Mutations in an antibody Fv against Phage-like protein

The target was Phage-like protein, with this sequence: MKAHVSSREYQDNGNKRIYTLTDGSVVIEYPNLPGKSRFNFFNHCGNTVHKNQQRVAMKQAVEHHKKQWKVKP

The starting heavy and light chains were: VH: QVQLVQSGAEVKKPGSSVKVSCKASGYTLDKHLISWVRQAPGQGLEYLGYINPKYDFSNYNDKFKGRVTITADKSTSTAYMELSSLRSEDTAVYYCARLRDPYYPDSKPVWGQGTMVTVSS VL: DVVMTQSPLSLPVTLGQPASISCRSSQSFEDSNGHSSLYWFQQRPGQSPRRLIYKVPNRDSGVPDRFSGSGSGTDFTLKISRVEAEDVGVYYCMQTMGFPNTFGQGTKLEIK

In silico complex, binder last:
Amino acid sequence: MKAHVSSREYQDNGNKRIYTLTDGSVVIEYPNLPGKSRFNFFNHCGNTVHKNQQRVAMKQAVEHHKKQWKVKP
Amino acid sequence: QVQLVQSGAEVKKPGSSVKVSCKASGYTLDKHLISWVRQAPGQGLEYLGYINPKYDFSNYNDKFKGRVTITADKSTSTAYMELSSLRSEDTAVYYCARLRDPYYPDSKPVWGQGTMVTVSS
Amino acid sequence: DVVMTQSPLSLPVTLGQPASISCRSSQSFEDSNGHSSLYWFQQRPGQSPRRLIYKVPNRDSGVPDRFSGSGSGTDFTLKISRVEAEDVGVYYCMQTMGFPNTFGQGTKLEIK
Repeated sequence: MKAHVSSREYQDNGNKRIYTLTDGSVVIEYPNLPGKSRFNFFNHCGNTVHKNQQRVAMKQAVEHHKKQWKVKP
Repeated sequence: QVQLVQSGAEVKKPGSSVKVSCKASGYTLDKHLISWVRQAPGQGLEYLGYINPKYDFSNYNDKFKGRVTITADKSTSTAYMELSSLRSEDTAVYYCARLRDPYYPDSKPVWGQGTMVTVSS
Repeated sequence: DVVMTQSPLSLPVTLGQPASISCRSSQSFEDSNGHSSLYWFQQRPGQSPRRLIYKVPNRDSGVPDRFSGSGSGTDFTLKISRVEAEDVGVYYCMQTMGFPNTFGQGTKLEIK
């Protein structure tokens, strides 16, 4: 089963969003930062994900979650 | 020289909380994960979770979710583990550790000296 | 959770003889470049754990070359080619392929 967002946490007055996925991986979004700085991806051990295909899959899970729960862009 | 120095031993009653500190010296706290591991007397090692101080997020073993909080204060180079709703089975030595991070392959592993937490009525 | 099973749990060894400790995982973890994710720790009596092997087969600096780690998939081994008195302690494997990280039960190495 593909990993999905299991929780979302806000920090820094909403300028930092932390998404935890069902496989234990983490995505951090800074909605006010442009381009590649906006999303940061960490595996289930908390280390940076470098493999692009995995990063794309994780971002897709976050974007699906944002649509489902109407999280601001 | 890289060191992790933990706060001293604690004796706690059931239902209370404990907060163990782990001060880093000899390096910048924000570059490496800090993990927390415990060991009950005469038993093996059990992983609690970690904090990524650079991005300020933590993840916890589901066994302890709801009772454990792991934080870091970069200004004092100190990580913290707080365990609430203590029970007698939480009696253990609690270690903080900097385990190898693949992103920083030259980093050396470091373990704290351990903090004995005794939970007794 | 990934279950790590060590054998033997107690290992009496004659000084100067080889020792071998097995660690078997409940899941196979093969496919990551950053990956291998099996670690070996030594805990001498009264001390904090010390890492011996990281991301099998890599030996930490300062660890004698008589220690070696091997294995893949679900089966991993720590070998000590010639046991010395200072090797007494409990040895743990740990996996980091799945969260939470989990340890084997430990193998107590003793000199007989």

All structures and binding effects below came from model predictions, and experiments might show something different.

Round 1 made heavy p.Tyr50Leu + p.Asp56Gly + p.Phe57Trp in CDR-H2 (numbered sequentially along each chain). Heavy Tyr50 had rested against target Cys45 and Gly46 and hydrogen-bonded to the Gly46 backbone. Heavy Asp56 had grazed target Gln11, Lys16 and Ile18, while heavy Phe57 had covered target Ile18, Val26, Ile28, Phe42 and Gly46. The variant was predicted to bind far more weakly than the starting design, which remained the current lead. It could not be placed reliably on the target. Reshaping two aromatic residues while loosening the backbone may have spoiled the fit, but no single mutation could be blamed.

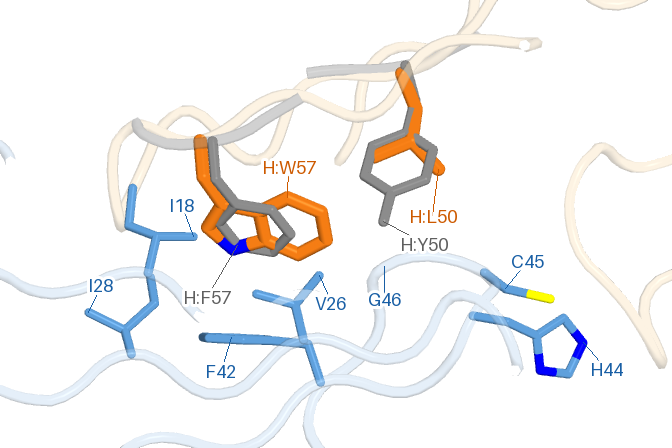
Heavy p.Tyr50Leu + p.Phe57Trp, with old side chains in gray, new ones in orange, and target residues including Val26, Ile28, Phe42 and Gly46 in blue. The close-ups each come from a single predicted structure, whose polar contacts are dashed; only those that persist from model to model count as bonds in the text.

Round 2 tried light p.Phe99Asn in CDR-L3, where the phenylalanine had leaned on target His44. The mutation was expected to help, and it joined the current lead. Light Asn99 touched target Asp23 as well as His44, and light Asn101 gained a hydrogen bond to that histidine as the light Met97 backbone lost one. A small amide probably suited this polar spot better than a hydrophobic ring.

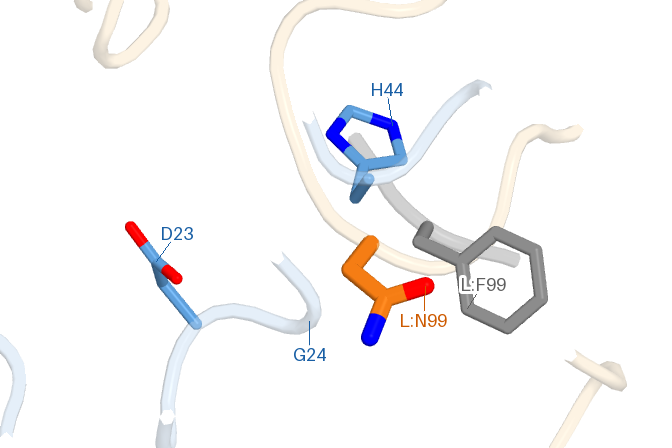
Light p.Phe99Asn beside target Asp23, Gly24 and His44.

Round 3 introduced light p.Thr96Ser, removing a methyl group from a CDR-L3 residue that had sat against target Cys45. Predicted binding was much weaker than for the current lead, so threonine stayed. The serine made a backbone hydrogen bond to target His44 but no longer packed against Cys45, suggesting that the methyl had filled a small, important space.

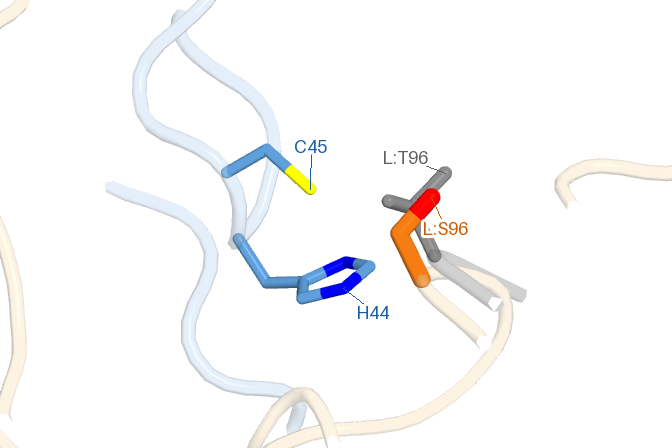
Light p.Thr96Ser with target His44 and Cys45.

Round 4 tested heavy p.Phe57Ile. In the current lead, this CDR-H2 ring lay across target Val26, Ile28 and Phe42, a hydrophobic patch on the strands. The mutation was expected to hurt badly and was dropped. No dependable model of the complex emerged. Isoleucine is also hydrophobic, so the patch probably needed the reach and flat face of phenylalanine.

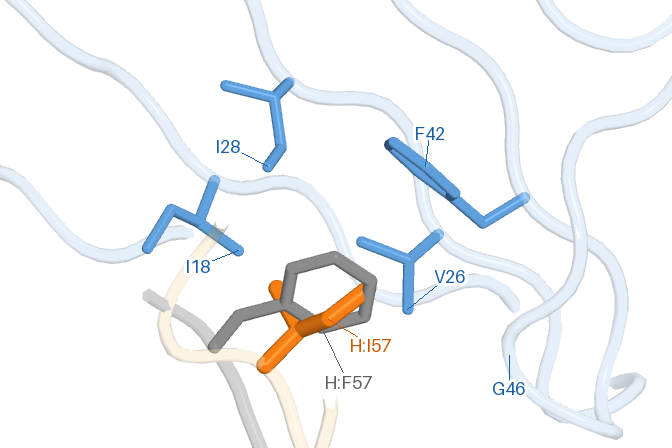
Heavy p.Phe57Ile among target Ile18, Val26, Ile28 and Phe42.

Round 5 combined light p.Asn33Asp + p.Asn99Gly + p.Asn101Pro. Light Asn33, in CDR-L1, had only brushed target Lys51. In CDR-L3, Asn99 had touched target Asp23 and His44, and Asn101 had hydrogen-bonded to that histidine. This design was predicted to bind far more weakly, leaving the current lead unchanged. Light Asp33 hydrogen-bonded to target Asn43, the light Gly99 backbone bonded to target His44, and light Pro101 met target Cys45. Those contacts did not explain the loss, though glycine and proline so close together may have disturbed the loop's preferred shape.

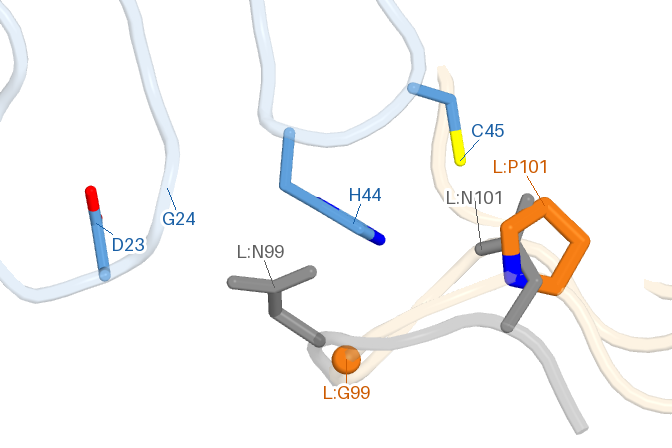
Light p.Asn99Gly + p.Asn101Pro near target Asp23, His44 and Cys45.

Round 6 made light p.Asn99Gln, lengthening the CDR-L3 side chain that touched target Asp23 and His44. Much weaker binding was predicted, and asparagine was retained. The variant's position on the target was uncertain. Because glutamine carries the same amide, polarity alone was apparently not enough, and the amide's distance from the backbone probably mattered.

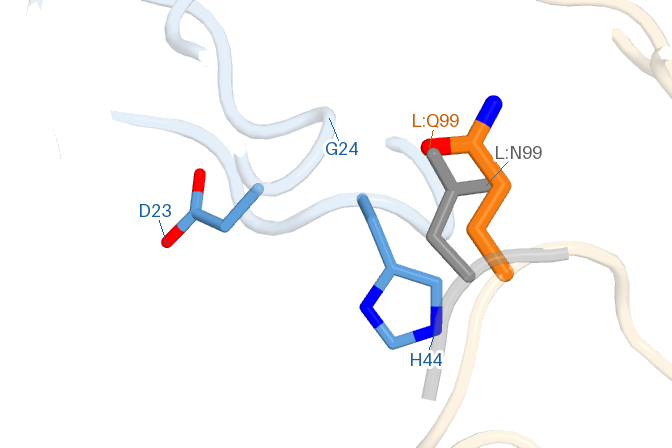
Light p.Asn99Gln alongside target Asp23, Gly24 and His44.

Round 7 joined heavy p.Ser107Gly + light p.Ser32Asp + light p.Asn99Phe. The serines, in CDR-H3 and CDR-L1 respectively, had made no lasting contact with the target, whereas light Asn99 had met target Asp23 and His44. The set was expected to hurt and was not kept. Light Asp32 formed a salt bridge with target Lys51, and heavy Phe57 reached target Gly46. However, light Phe99 touched only target His44, and light Gly98 and Asn101 lost their hydrogen bonds to it. Undoing round 2 plausibly cost more than the salt bridge returned, although the mutations were not separated here.

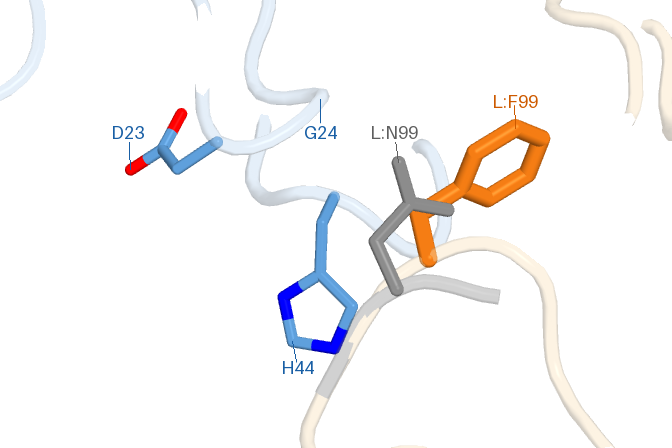
Light p.Asn99Phe with target Asp23, Gly24 and His44.

Round 8 placed light p.Thr96Tyr at the CDR-L3 position that rested on target Cys45. The variant was predicted to bind far more weakly than the current lead and was set aside. It had no trustworthy bound arrangement. Together with the serine result, this suggested a snug site that threonine filled and a large ring overcrowded.

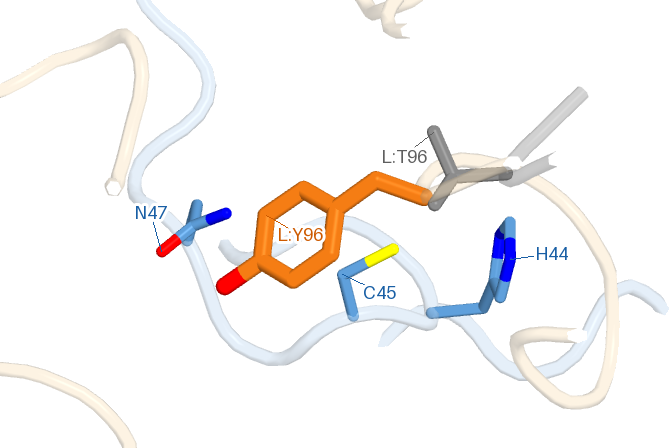
Light p.Thr96Tyr, laid onto the earlier design's pose, near target His44, Cys45 and Asn47.

Round 9 examined heavy p.Tyr50Lys in CDR-H2. The tyrosine had lain along target His44, Cys45 and Gly46, with a hydrogen bond to the Gly46 backbone. This mutation was expected to hurt severely, and the current lead stood. New contacts could not be assigned with confidence. A flexible, charged side chain was probably a poor substitute where close packing would deprive it of water.

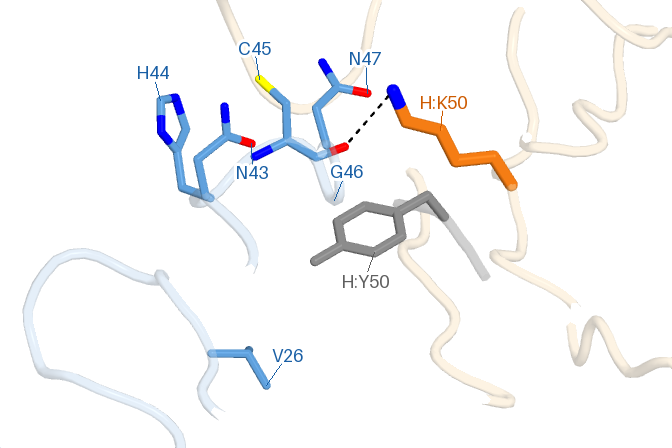
Heavy p.Tyr50Lys beside target Val26 and the loop from Asn43 to Asn47.

Round 10 moved to CDR-H1 with heavy p.Leu33Arg, replacing a leucine that touched target Gly46. The prediction was for far weaker binding, so arginine was not adopted. It packed against target Cys45 and Gly46 and hydrogen-bonded to target Asn47 and the Cys45 backbone. These added contacts did not account for the result, but the cost of confining a bulky, charged group may have outweighed them.

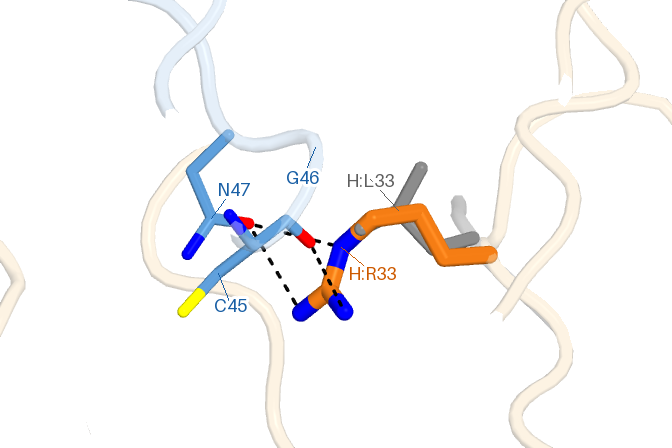
Heavy p.Leu33Arg with target Cys45, Gly46 and Asn47.

Round 11 brought together heavy p.Tyr50Met + heavy p.Tyr103Leu + light p.Ser32Thr. Heavy Tyr50 had covered target His44 through Gly46, heavy Tyr103 in CDR-H3 had leaned on target His50, and light Ser32 had lacked a steady partner. The design was predicted to bind about as tightly as the current lead and did not replace it. Heavy Met50 kept the packing against target Cys45 and Gly46 without the hydrogen bond, heavy Leu103 scarcely reached target His50, and light Thr32 hydrogen-bonded to target Lys51. Heavy Phe57 also gained contact with target Gly46, and heavy Asn59 bonded to the target His44 backbone. Gains and losses may have cancelled, and an uncharged methionine seemed tolerable, at least in this combination.

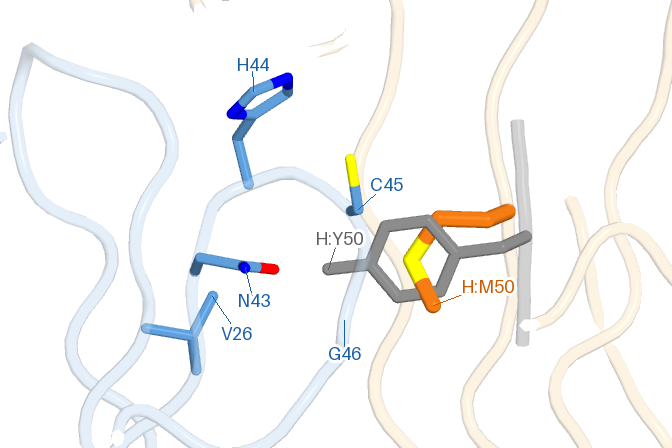
Heavy p.Tyr50Met near target Val26, His44, Cys45 and Gly46.

Round 12 applied heavy p.Asn52Ile + p.Tyr55Lys + p.Tyr103Phe. In CDR-H2, Asn52 had hydrogen-bonded to the target Gly46 backbone, and Tyr55 had packed against target Asn40 and Phe42 while its backbone bonded to target Lys16. Heavy Tyr103 had contacted target His50. Together the mutations were expected to hurt greatly, and none was carried forward. The complex could not be modelled reliably. Possible causes included removing the asparagine's hydrogen-bonding group and trading a ring for a positive charge near target Lys16, but neither was tested alone.

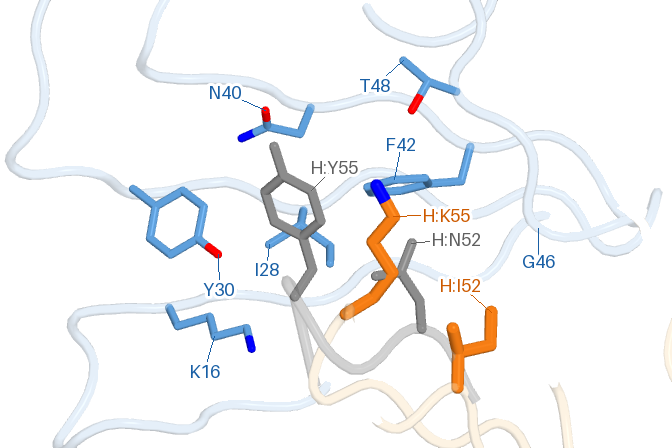
Heavy p.Asn52Ile + p.Tyr55Lys among target Lys16, Asn40, Phe42 and Gly46.

Round 13 made heavy p.Tyr103Trp, enlarging the CDR-H3 ring that lay against target His50. The variant was predicted to bind much more weakly, and tyrosine stayed. Tryptophan still packed against that histidine and added a hydrogen bond to it, so the contacts left the loss unexplained. The larger ring may have been hard for the loop to accommodate.

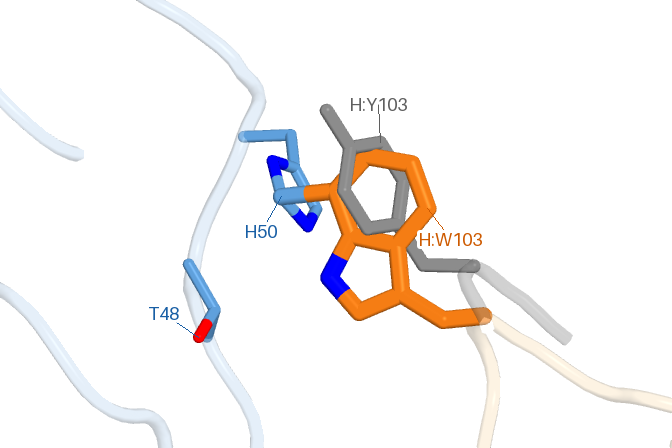
Heavy p.Tyr103Trp beside target Thr48 and His50.

Round 14 tried heavy p.Leu33Val, shortening the CDR-H1 residue that touched target Gly46. Tighter binding was predicted, and this design became the current lead. Valine preserved the contact, while heavy Phe57 also reached target Gly46 and light Asn99 reached target Gly24. A compact hydrophobic residue probably let neighbouring loops settle closer, which would also fit the result with arginine.

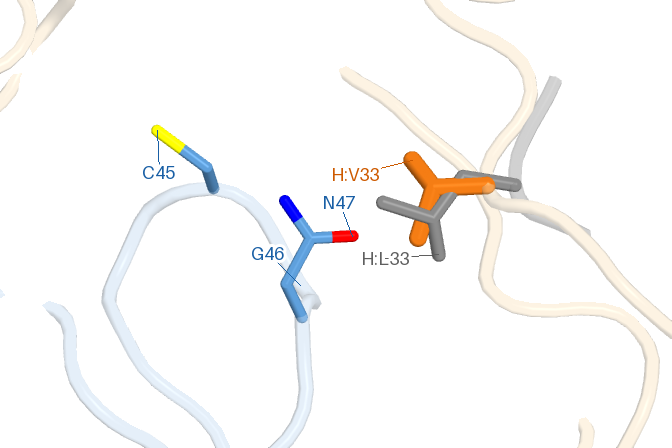
Heavy p.Leu33Val near target Cys45, Gly46 and Asn47.

Round 15 combined heavy p.Asn59Leu + heavy p.Tyr103Gln + light p.Gly34Trp. Heavy Asn59, in CDR-H2, had hydrogen-bonded to the target Gly24 backbone, heavy Tyr103 had rested on target His50, and light Gly34, in CDR-L1, had skimmed target Lys51. The combination was expected to hurt and was discarded. Heavy Leu59 packed against target Gly24 and His44 without the hydrogen bond, and neither heavy Gln103 nor light Trp34 held a steady contact. Light Gly98 lost its bond to target His44, and light Asn99 lost its packing against target Gly24 and His44. These losses probably outweighed new contacts from heavy Tyr55 to target Tyr30 and from heavy Tyr104 to the target Thr48 backbone.

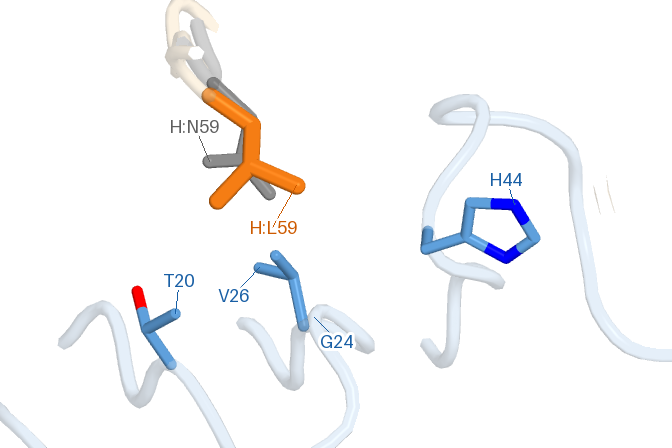
Heavy p.Asn59Leu with target Thr20, Gly24, Val26 and His44.

Round 16 introduced heavy p.Pro102Asn + light p.Met97Arg + light p.Asn101Ile. Heavy Pro102, in CDR-H3, had no regular contact with the target. In CDR-L3, Met97 had grazed target His44 and Asn101 had hydrogen-bonded to it. The variant was predicted to bind more tightly than the current lead, and all three mutations were kept. Light Ile101 packed against target Cys45, while heavy Asn102 and light Arg97 only brushed target Asn47 and His44, respectively. Heavy Tyr55 gained contact with target Ile28. Heavy Tyr50 lost its contact with target His44 and its bond to Gly46, and heavy Phe57 also left that glycine. Hydrophobic packing at target Cys45 was a plausible source of the gain, but no variant isolated it.

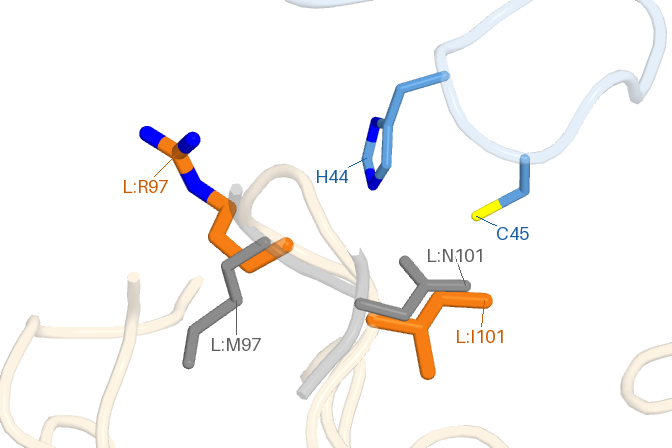
Light p.Met97Arg + p.Asn101Ile beside target His44 and Cys45.

The round 16 design was the best overall, carrying heavy p.Leu33Val + p.Pro102Asn and light p.Met97Arg + p.Phe99Asn + p.Asn101Ile. It was predicted to bind far more tightly than the starting design, and its interface was modelled with confidence.

Its sequences were: VH: QVQLVQSGAEVKKPGSSVKVSCKASGYTLDKHVISWVRQAPGQGLEYLGYINPKYDFSNYNDKFKGRVTITADKSTSTAYMELSSLRSEDTAVYYCARLRDNYYPDSKPVWGQGTMVTVSS VL: DVVMTQSPLSLPVTLGQPASISCRSSQSFEDSNGHSSLYWFQQRPGQSPRRLIYKVPNRDSGVPDRFSGSGSGTDFTLKISRVEAEDVGVYYCMQTRGNPITFGQGTKLEIK

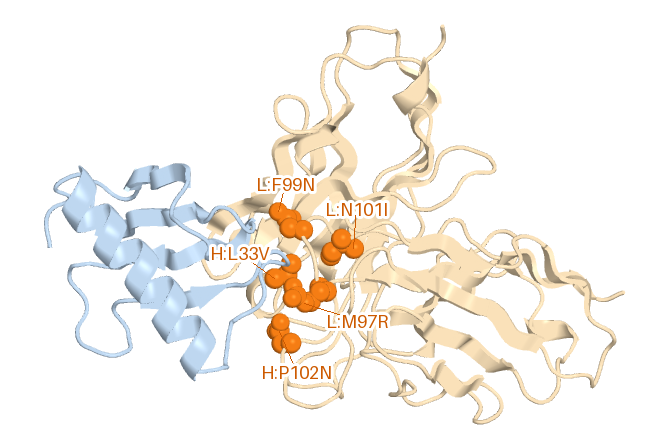
The whole final complex, with the target pale blue, the binder pale orange, and side chains that differ from the start as orange spheres.

Overall, the predictions favored a binder that covered the target's hydrophobic strand patch and fitted closely around its His44 to Gly46 loop. On the strands, they favored heavy Phe57 over target Val26, Ile28 and Phe42, with the heavy Tyr55 ring alongside. Around the loop, they favored compact side chains: valine at heavy 33 against target Gly46, threonine at light 96 against target Cys45, and asparagine at light 99 by target Asp23 and His44. Isoleucine at light 101 was supported only as part of a group. Heavy 50 suited an uncharged packing residue, either tyrosine or possibly methionine. The best design also retained heavy Asn52 and Asn59 for hydrogen bonds to the target backbone, though neither was varied alone, and heavy Tyr103 against target His50.

The predictions disfavored long, positively charged side chains at heavy 33 and 50, isoleucine at heavy 57, tryptophan at heavy 103, serine or tyrosine at light 96, and glutamine or phenylalanine at light 99. Several variants gained a hydrogen bond or salt bridge and were still predicted to bind more weakly, so the predictions appeared to favor well-matched size and shape over added polar contacts.